Designing a minibinder against a nuclear transport factor 2 family protein

Our target is a nuclear transport factor 2 family protein from Glutamicibacter.

Target sequence: MQVDIPGNCGNAPRHQIIIGIIEALHAKDLQALHERCAEDVRWEIAGSGKITGFEAIAQWAKSGTPTDSLKFSSVLTHGKEGSVDGICTDDSGASTHFSHVFQFASAGKNAKLKAVRSYFIPAAS

Starting binder: QSRIERLLQRIRNTRRSLAAALADDGESEEAREFFIRYYMRQLAEASRRLVAEIRREAAAADADDHN

The predicted pose of the binder on its target:
Amino acid sequence: MQVDIPGNCGNAPRHQIIIGIIEALHAKDLQALHERCAEDVRWEIAGSGKITGFEAIAQWAKSGTPTDSLKFSSVLTHGKEGSVDGICTDDSGASTHFSHVFQFASAGKNAKLKAVRSYFIPAAS
Amino acid sequence: QSRIERLLQRIRNTRRSLAAALADDGESEEAREFFIRYYMRQLAEASRRLVAEIRREAAAADADDHN
Repeated sequence: MQVDIPGNCGNAPRHQIIIGIIEALHAKDLQALHERCAEDVRWEIAGSGKITGFEAIAQWAKSGTPTDSLKFSSVLTHGKEGSVDGICTDDSGASTHFSHVFQFASAGKNAKLKAVRSYFIPAAS
Repeated sequence: QSRIERLLQRIRNTRRSLAAALADDGESEEAREFFIRYYMRQLAEASRRLVAEIRREAAAADADDHN
């Protein structure tokens, strides 16, 4: 999996954390993903609904098509919230625009992920 | 393996996963509804991609015939 991160997104620990969560999701690195999640974490995928708890999130992560490339555009954080957007390409050559909004339990760098809201929009061709 | 073959395999696998989700009454209703919708959307997208690839092959064949 190729990963491209814009050079001006900053080195703040929370930026690296939210990038790492999405990298772990696409790499199907369930251990890394689990380490970031609160026990009652919720993940909403627009158009599909919500899942709660890591067991359901792991099942969803495993069900995704293999990702060949993951390119971030914006990485933003403020307090206990953060967001990323970008584009990914799977092993069939299909591209998907993504956006994720994260909510952590607190503003501390060790805080667990409490909620994510994700948007996936297929790109033309 | 061609793009069409990959898409056909993805459709087969996703259909199997959808059938399993429809048959499973052991999950929470929230999780069950999520996976049903998710796999239906995955099937729809893979099908759209399959049609697009078939059209590209047909267009390439027509261009060769008019060459």

Every structure and every effect on binding here is a computer prediction, not a measurement.

Step 1. We begin with E27R and R41K in the binder. E27, in a loop, only grazes the target's Q59, while R41, on the second helix, rests against the target's G47. The pair is predicted to be deleterious. R27 forms a hydrogen bond to Q59, and K41 stays against G47 and bonds to its backbone, so the contacts don't explain the loss. We keep the starting binder as our working design.

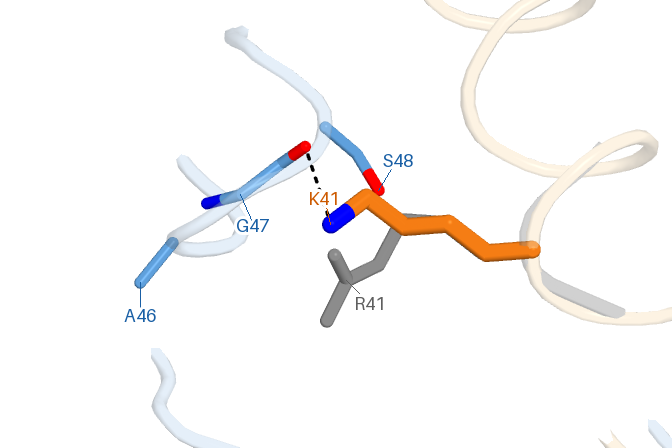
R41K is shown beside target residues A46, G47 and S48, with the old side chain in gray, the new one in orange and the target's residues in blue. Each close-up shows one of several predicted models, with close polar atoms joined by dashes; the text counts only contacts that most of the models share.

Step 2. Now take R10F with Y39Q. On the binder's first helix, R10 touches the target's T65 and forms a salt bridge with D90; on the second, Y39 leans on the target's S63. The prediction is strongly deleterious, and the binder can no longer be placed reliably. Phenylalanine cannot pair with an aspartate, and glutamine lacks tyrosine's broad ring, so either could be responsible.

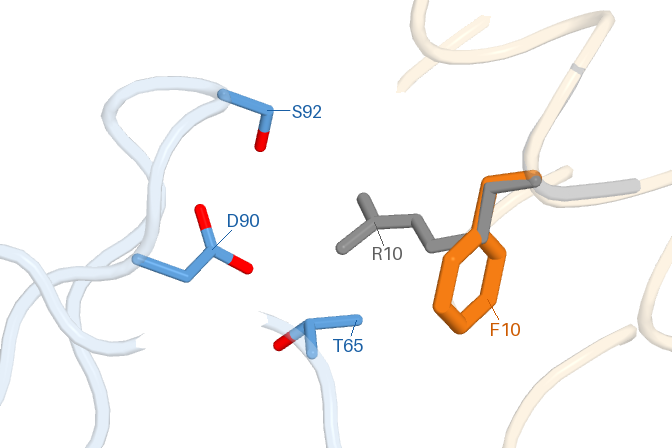
R10F is shown near target residues T65, D90 and S92, with the variant laid onto the working design's pose.

Step 3. Here we try E30Y and F34I, both on the second helix. E30 lies against the target's K50 and hydrogen-bonds to T52. F34 nestles among the target's I45, S48, G49, K50, I51 and W60, between strands and a helix. These changes are predicted to be severely deleterious, leaving no dependable binding arrangement. Isoleucine is hydrophobic but may not fill the ring's space, and tyrosine removes a negative charge near K50.

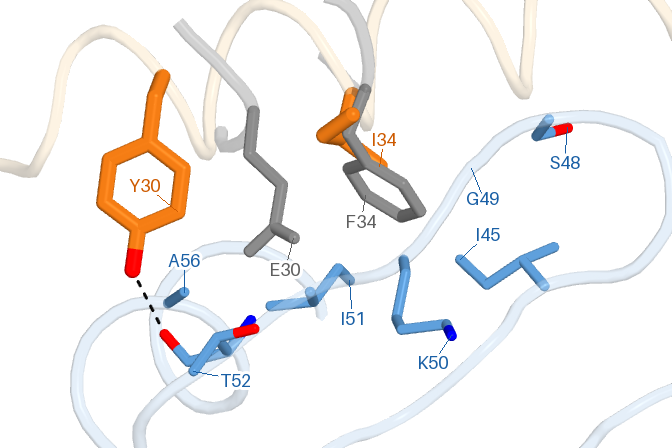
F34I and E30Y are shown with target residues I45, S48, G49, K50, I51, T52 and A56.

Step 4. What about F35E with R37N? The binder's F35 sits against Q59 and W60 on the target's helix, and its R37 touches the target's S48. This combination is predicted to be highly deleterious, and the binder's position becomes uncertain. A charged glutamate is probably a poor neighbor for the tryptophan ring, though the shorter asparagine may also lose its reach to S48.

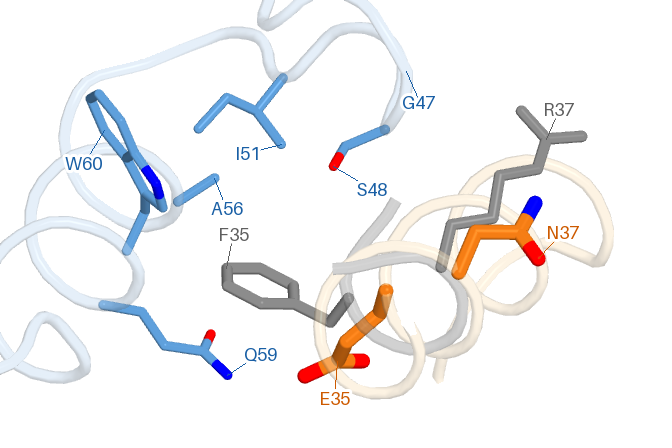
F35E and R37N, laid onto the working design's pose, appear with target residues G47, S48, I51, A56, Q59 and W60.

Step 5. We turn to Y39L and R49Y. Y39 touches the target's S63, and R49, farther along the binder's second helix, touches A94 on a target strand. The predicted effect is strongly deleterious. L39 makes no lasting contact, while Y49 keeps A94 and hydrogen-bonds to the backbone of the target's S95 and A123. Losing the contact with S63 may be the cost, but we cannot clear the new tyrosine.

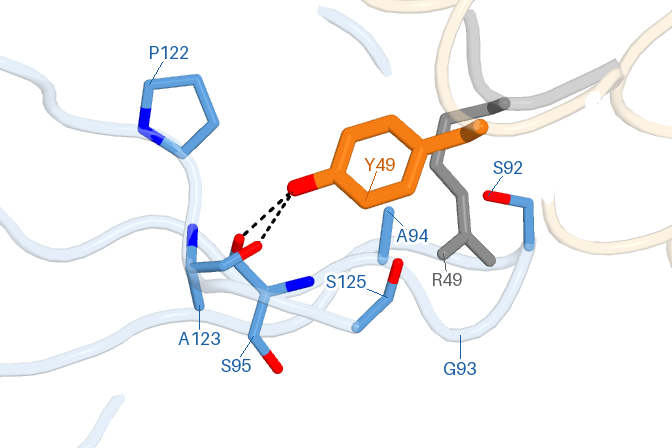
R49Y is shown among target residues S92, G93, A94, S95, P122, A123 and S125.

Step 6. Consider E30W with R41Q. E30 is the binder's link to the target's K50 and T52, and R41 meets the target's loop at G47. Together they are predicted to be very deleterious, and no reliable complex emerges. Tryptophan puts a bulky, uncharged ring where glutamate made a polar contact, a plausible cause, although glutamine's share is unknown.

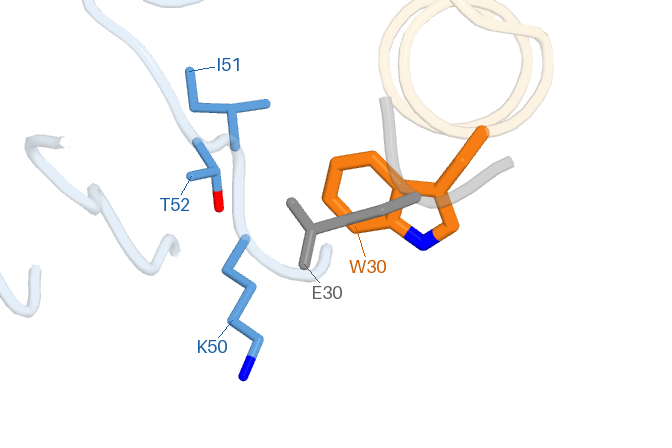
E30W is shown next to target residues K50, I51 and T52.

Step 7. This step pairs R3F with F34V. R3, near the start of the binder, just brushes the target's S92, whereas F34 fills the patch around the target's I45, I51 and W60. Again the prediction is severely deleterious, with no trustworthy placement. Since R3 touches so little, I suspect the small valine, which would leave much of that hydrophobic patch uncovered.

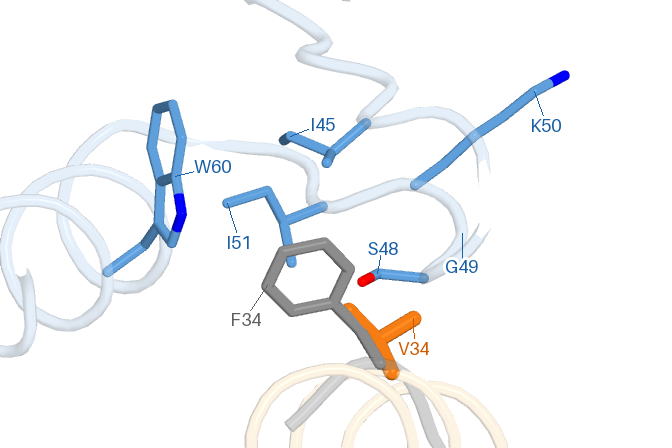
F34V, laid onto the working design's pose, appears with target residues I45, S48, G49, K50, I51 and W60.

Step 8. Next come R49Q and A61G. R49 rests on the target's A94, and A61, late in the binder's second helix, has no regular contact with the target. The pair is predicted to be neutral. Q49 keeps A94 and adds a hydrogen bond to the target's S92, while G61 stays out of the interface. Position 49 apparently can do without a positive charge. With nothing gained, the working design stands.

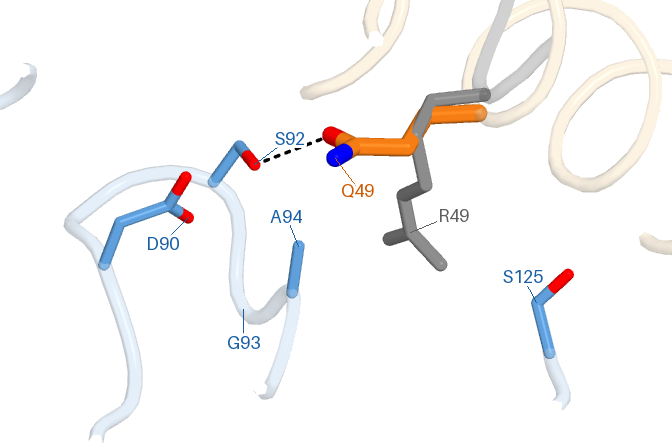
R49Q is shown with target residues D90, S92, G93, A94 and S125.

Step 9. Now we try R41N with R49H, replacing the binder arginines that touch the target's G47 and A94, respectively. This is predicted to be beneficial. N41 hydrogen-bonds to the backbone of G47 and to the target's S48. H49 bonds to the target's S92 and nestles against both S92 and A94. Shorter polar side chains may suit these small residues better than long, flexible arginines, though we can't divide the credit. Both changes enter the working design.

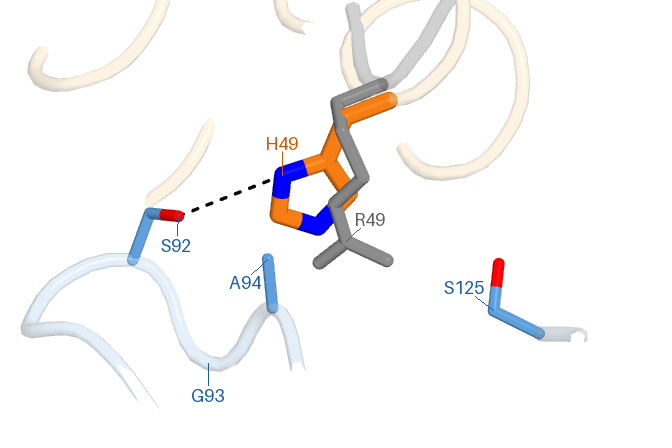
R49H is shown with target residues S92, G93, A94 and S125.

Step 10. On that new background we make E30D and F34H. E30 touches the target's K50 and hydrogen-bonds to T52, including its backbone; F34 still occupies the patch by I45, I51 and W60. The outcome is predicted to be strongly deleterious, and the binder finds no convincing position. Aspartate keeps the charge but may fall short of T52, while histidine keeps a ring but may be too small and polar.

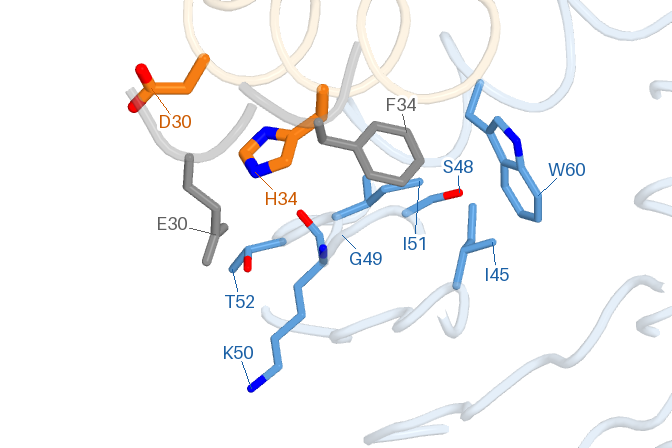
F34H and E30D are shown with target residues I45, S48, G49, K50, I51, T52 and W60.

Step 11. Take R6H with E30F. R6, on the binder's first helix, now hydrogen-bonds to the backbone of the target's D91, and E30 holds K50 and T52. We get a highly deleterious prediction and an uncertain complex. Phenylalanine's side chain cannot hydrogen-bond to T52, and histidine may not reach D91, so both helices could be losing a hold.

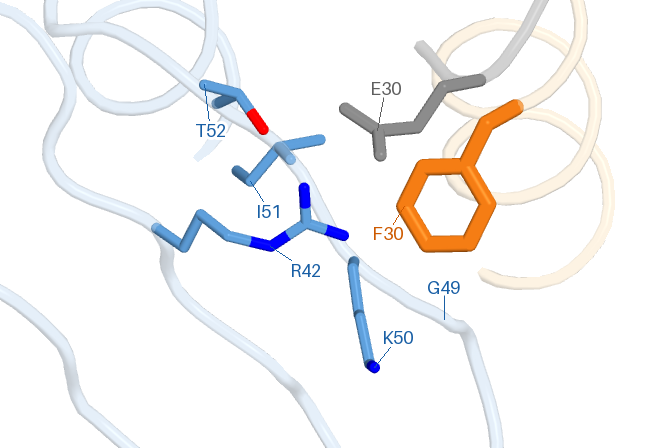
E30F, laid onto the working design's pose, appears with target residues R42, G49, K50, I51 and T52.

Step 12. Here the changes are F35M and Y38H. Both original binder residues lean on the target's W60; F35 also touches Q59, and Y38 hydrogen-bonds to S63. The pair is predicted to be severely deleterious. Yet M35 and H38 keep those contacts, and the binder's Q42 gains a bond to the S63 backbone. What goes is E30's contact with K50 and its bond to T52. Perhaps the larger rings seat the helix so that E30 can reach its partners.

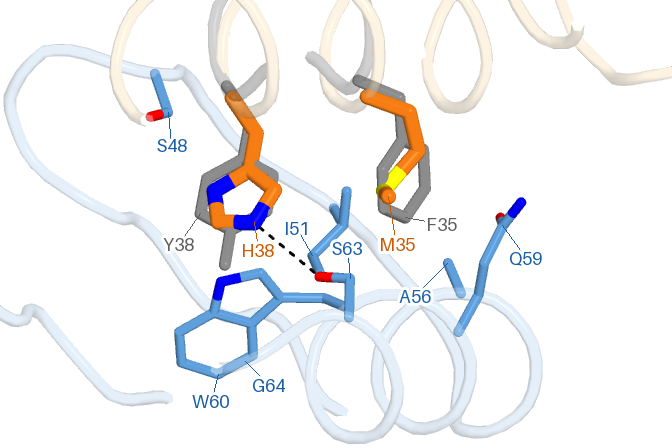
F35M and Y38H are shown with target residues S48, I51, A56, Q59, W60, S63 and G64.

Step 13. We move to E30P and N41S. E30 engages the target's K50 and T52, and N41 bonds to its G47 and S48. This one is predicted to be deleterious. P30 only skims K50, S41 only skims S48, and the binder's F34 also loses touch with K50. The likely cost is the hydrogen bonds lost at both positions: proline has no polar side chain, and serine may be too short.

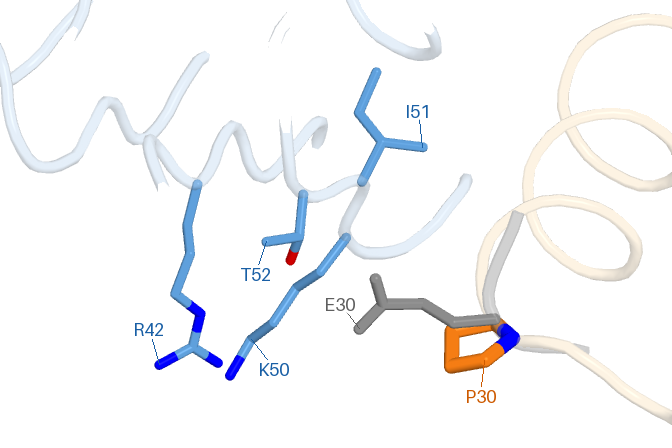
E30P is shown near target residues R42, K50, I51 and T52.

Step 14. Now consider R10H with H49Y. R10 touches the target's T65 and pairs with D90, while H49 sits against the target's S92 and A94, bonding to S92. A deleterious effect is predicted. H10 keeps T65 but gives up the salt bridge. Y49 keeps A94 but trades S92 for backbone bonds to the target's S95 and A123, as in step 5. Either loss could matter, and this step cannot separate them.

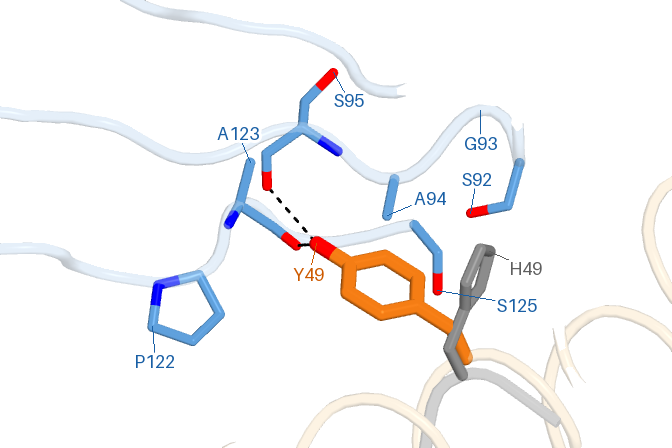
H49Y is shown among target residues S92, G93, A94, S95, P122, A123 and S125.

Step 15. We try F35N and H49F. F35 lies against the target's Q59 and W60, and H49 against its S92 and A94. The combination is predicted to be strongly deleterious, with no reliable fit to the target. Asparagine probably covers W60 poorly, and phenylalanine cannot make histidine's hydrogen bond to S92.

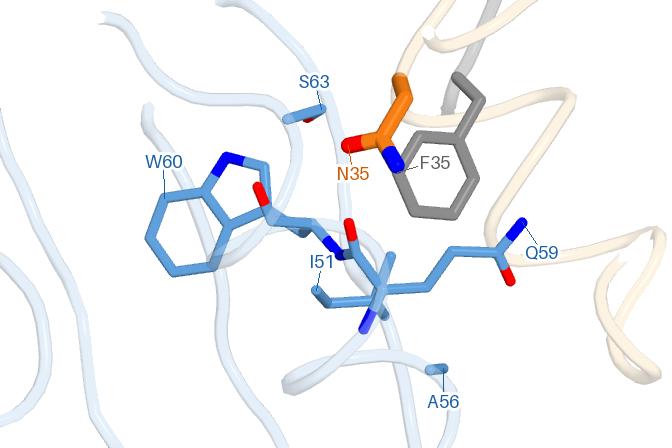
F35N is shown with target residues I51, A56, Q59, W60 and S63.

Step 16. Here R10H comes with S17N, both on the binder's first helix. R10 contacts the target's T65 and D90, while S17 has no lasting target contact. The pair is predicted to be beneficial. H10 keeps T65 and replaces the D90 salt bridge with a hydrogen bond to D91; N17 just grazes the target's S63. Elsewhere, the binder's R3 meets G93, Y38 meets S48, and Y39 bonds to S63, suggesting a slightly reseated binder. The salt bridge appears dispensable, which casts suspicion on H49Y in step 14, though S17N may be compensating here. We keep both changes.

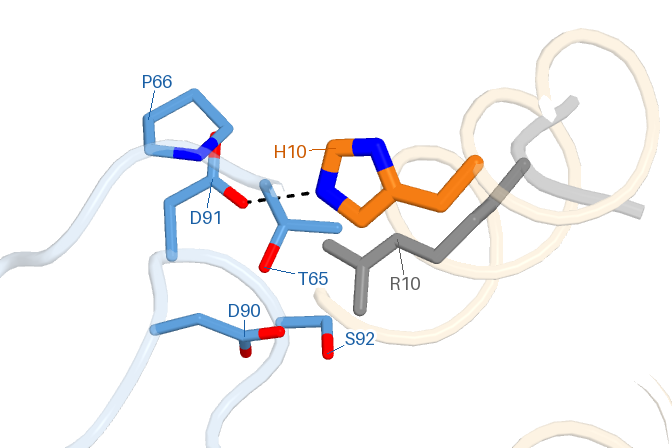
R10H is shown with target residues T65, P66, D90, D91 and S92.

That gives us the best design overall, carrying R10H, S17N, R41N and R49H. Its interface is modelled with confidence, and its predicted binding is far better than the starting binder's.

Final binder: QSRIERLLQHIRNTRRNLAAALADDGESEEAREFFIRYYMNQLAEASRHLVAEIRREAAAADADDHN

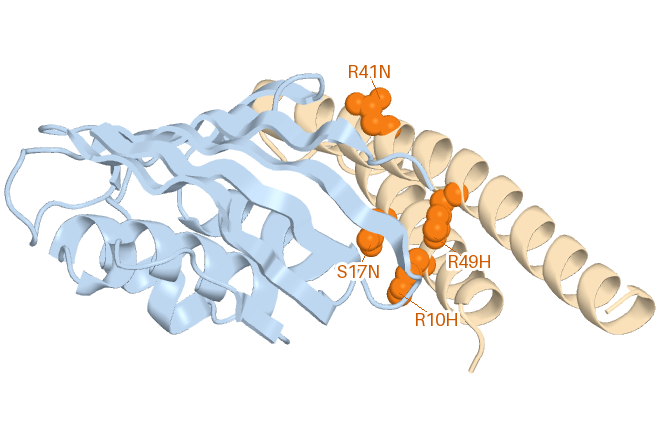
The whole final complex is shown with the target in pale blue, the binder in pale orange and the side chains that differ from the start as orange spheres.

So what does this target want? Changes always came in pairs, so our reading of each position is an inference. The predictions favor an aromatic core on the binder's second helix: F34 in the patch formed by the target's I45, I51 and W60, F35 and Y38 against W60, and Y39 at S63. Beside it they favor E30, which bonds to the target's T52, touches K50 and, in the final design, forms a salt bridge with R42.

Around that core, the predictions favor moderately sized polar side chains: asparagine at binder position 41 for the target's G47 and S48, histidine at 49 by A94, and histidine at 10, alongside N17, for T65 and D91. The binder's R3 and R6 cover the target's D91 to G93 stretch, while R37 meets S48 and E45 meets P122.

They argue against shrinking the core rings or making them polar, against replacing E30, and against tyrosine or phenylalanine at 49. And an extra hydrogen bond alone is no promise of better predicted binding, especially if existing contacts give way.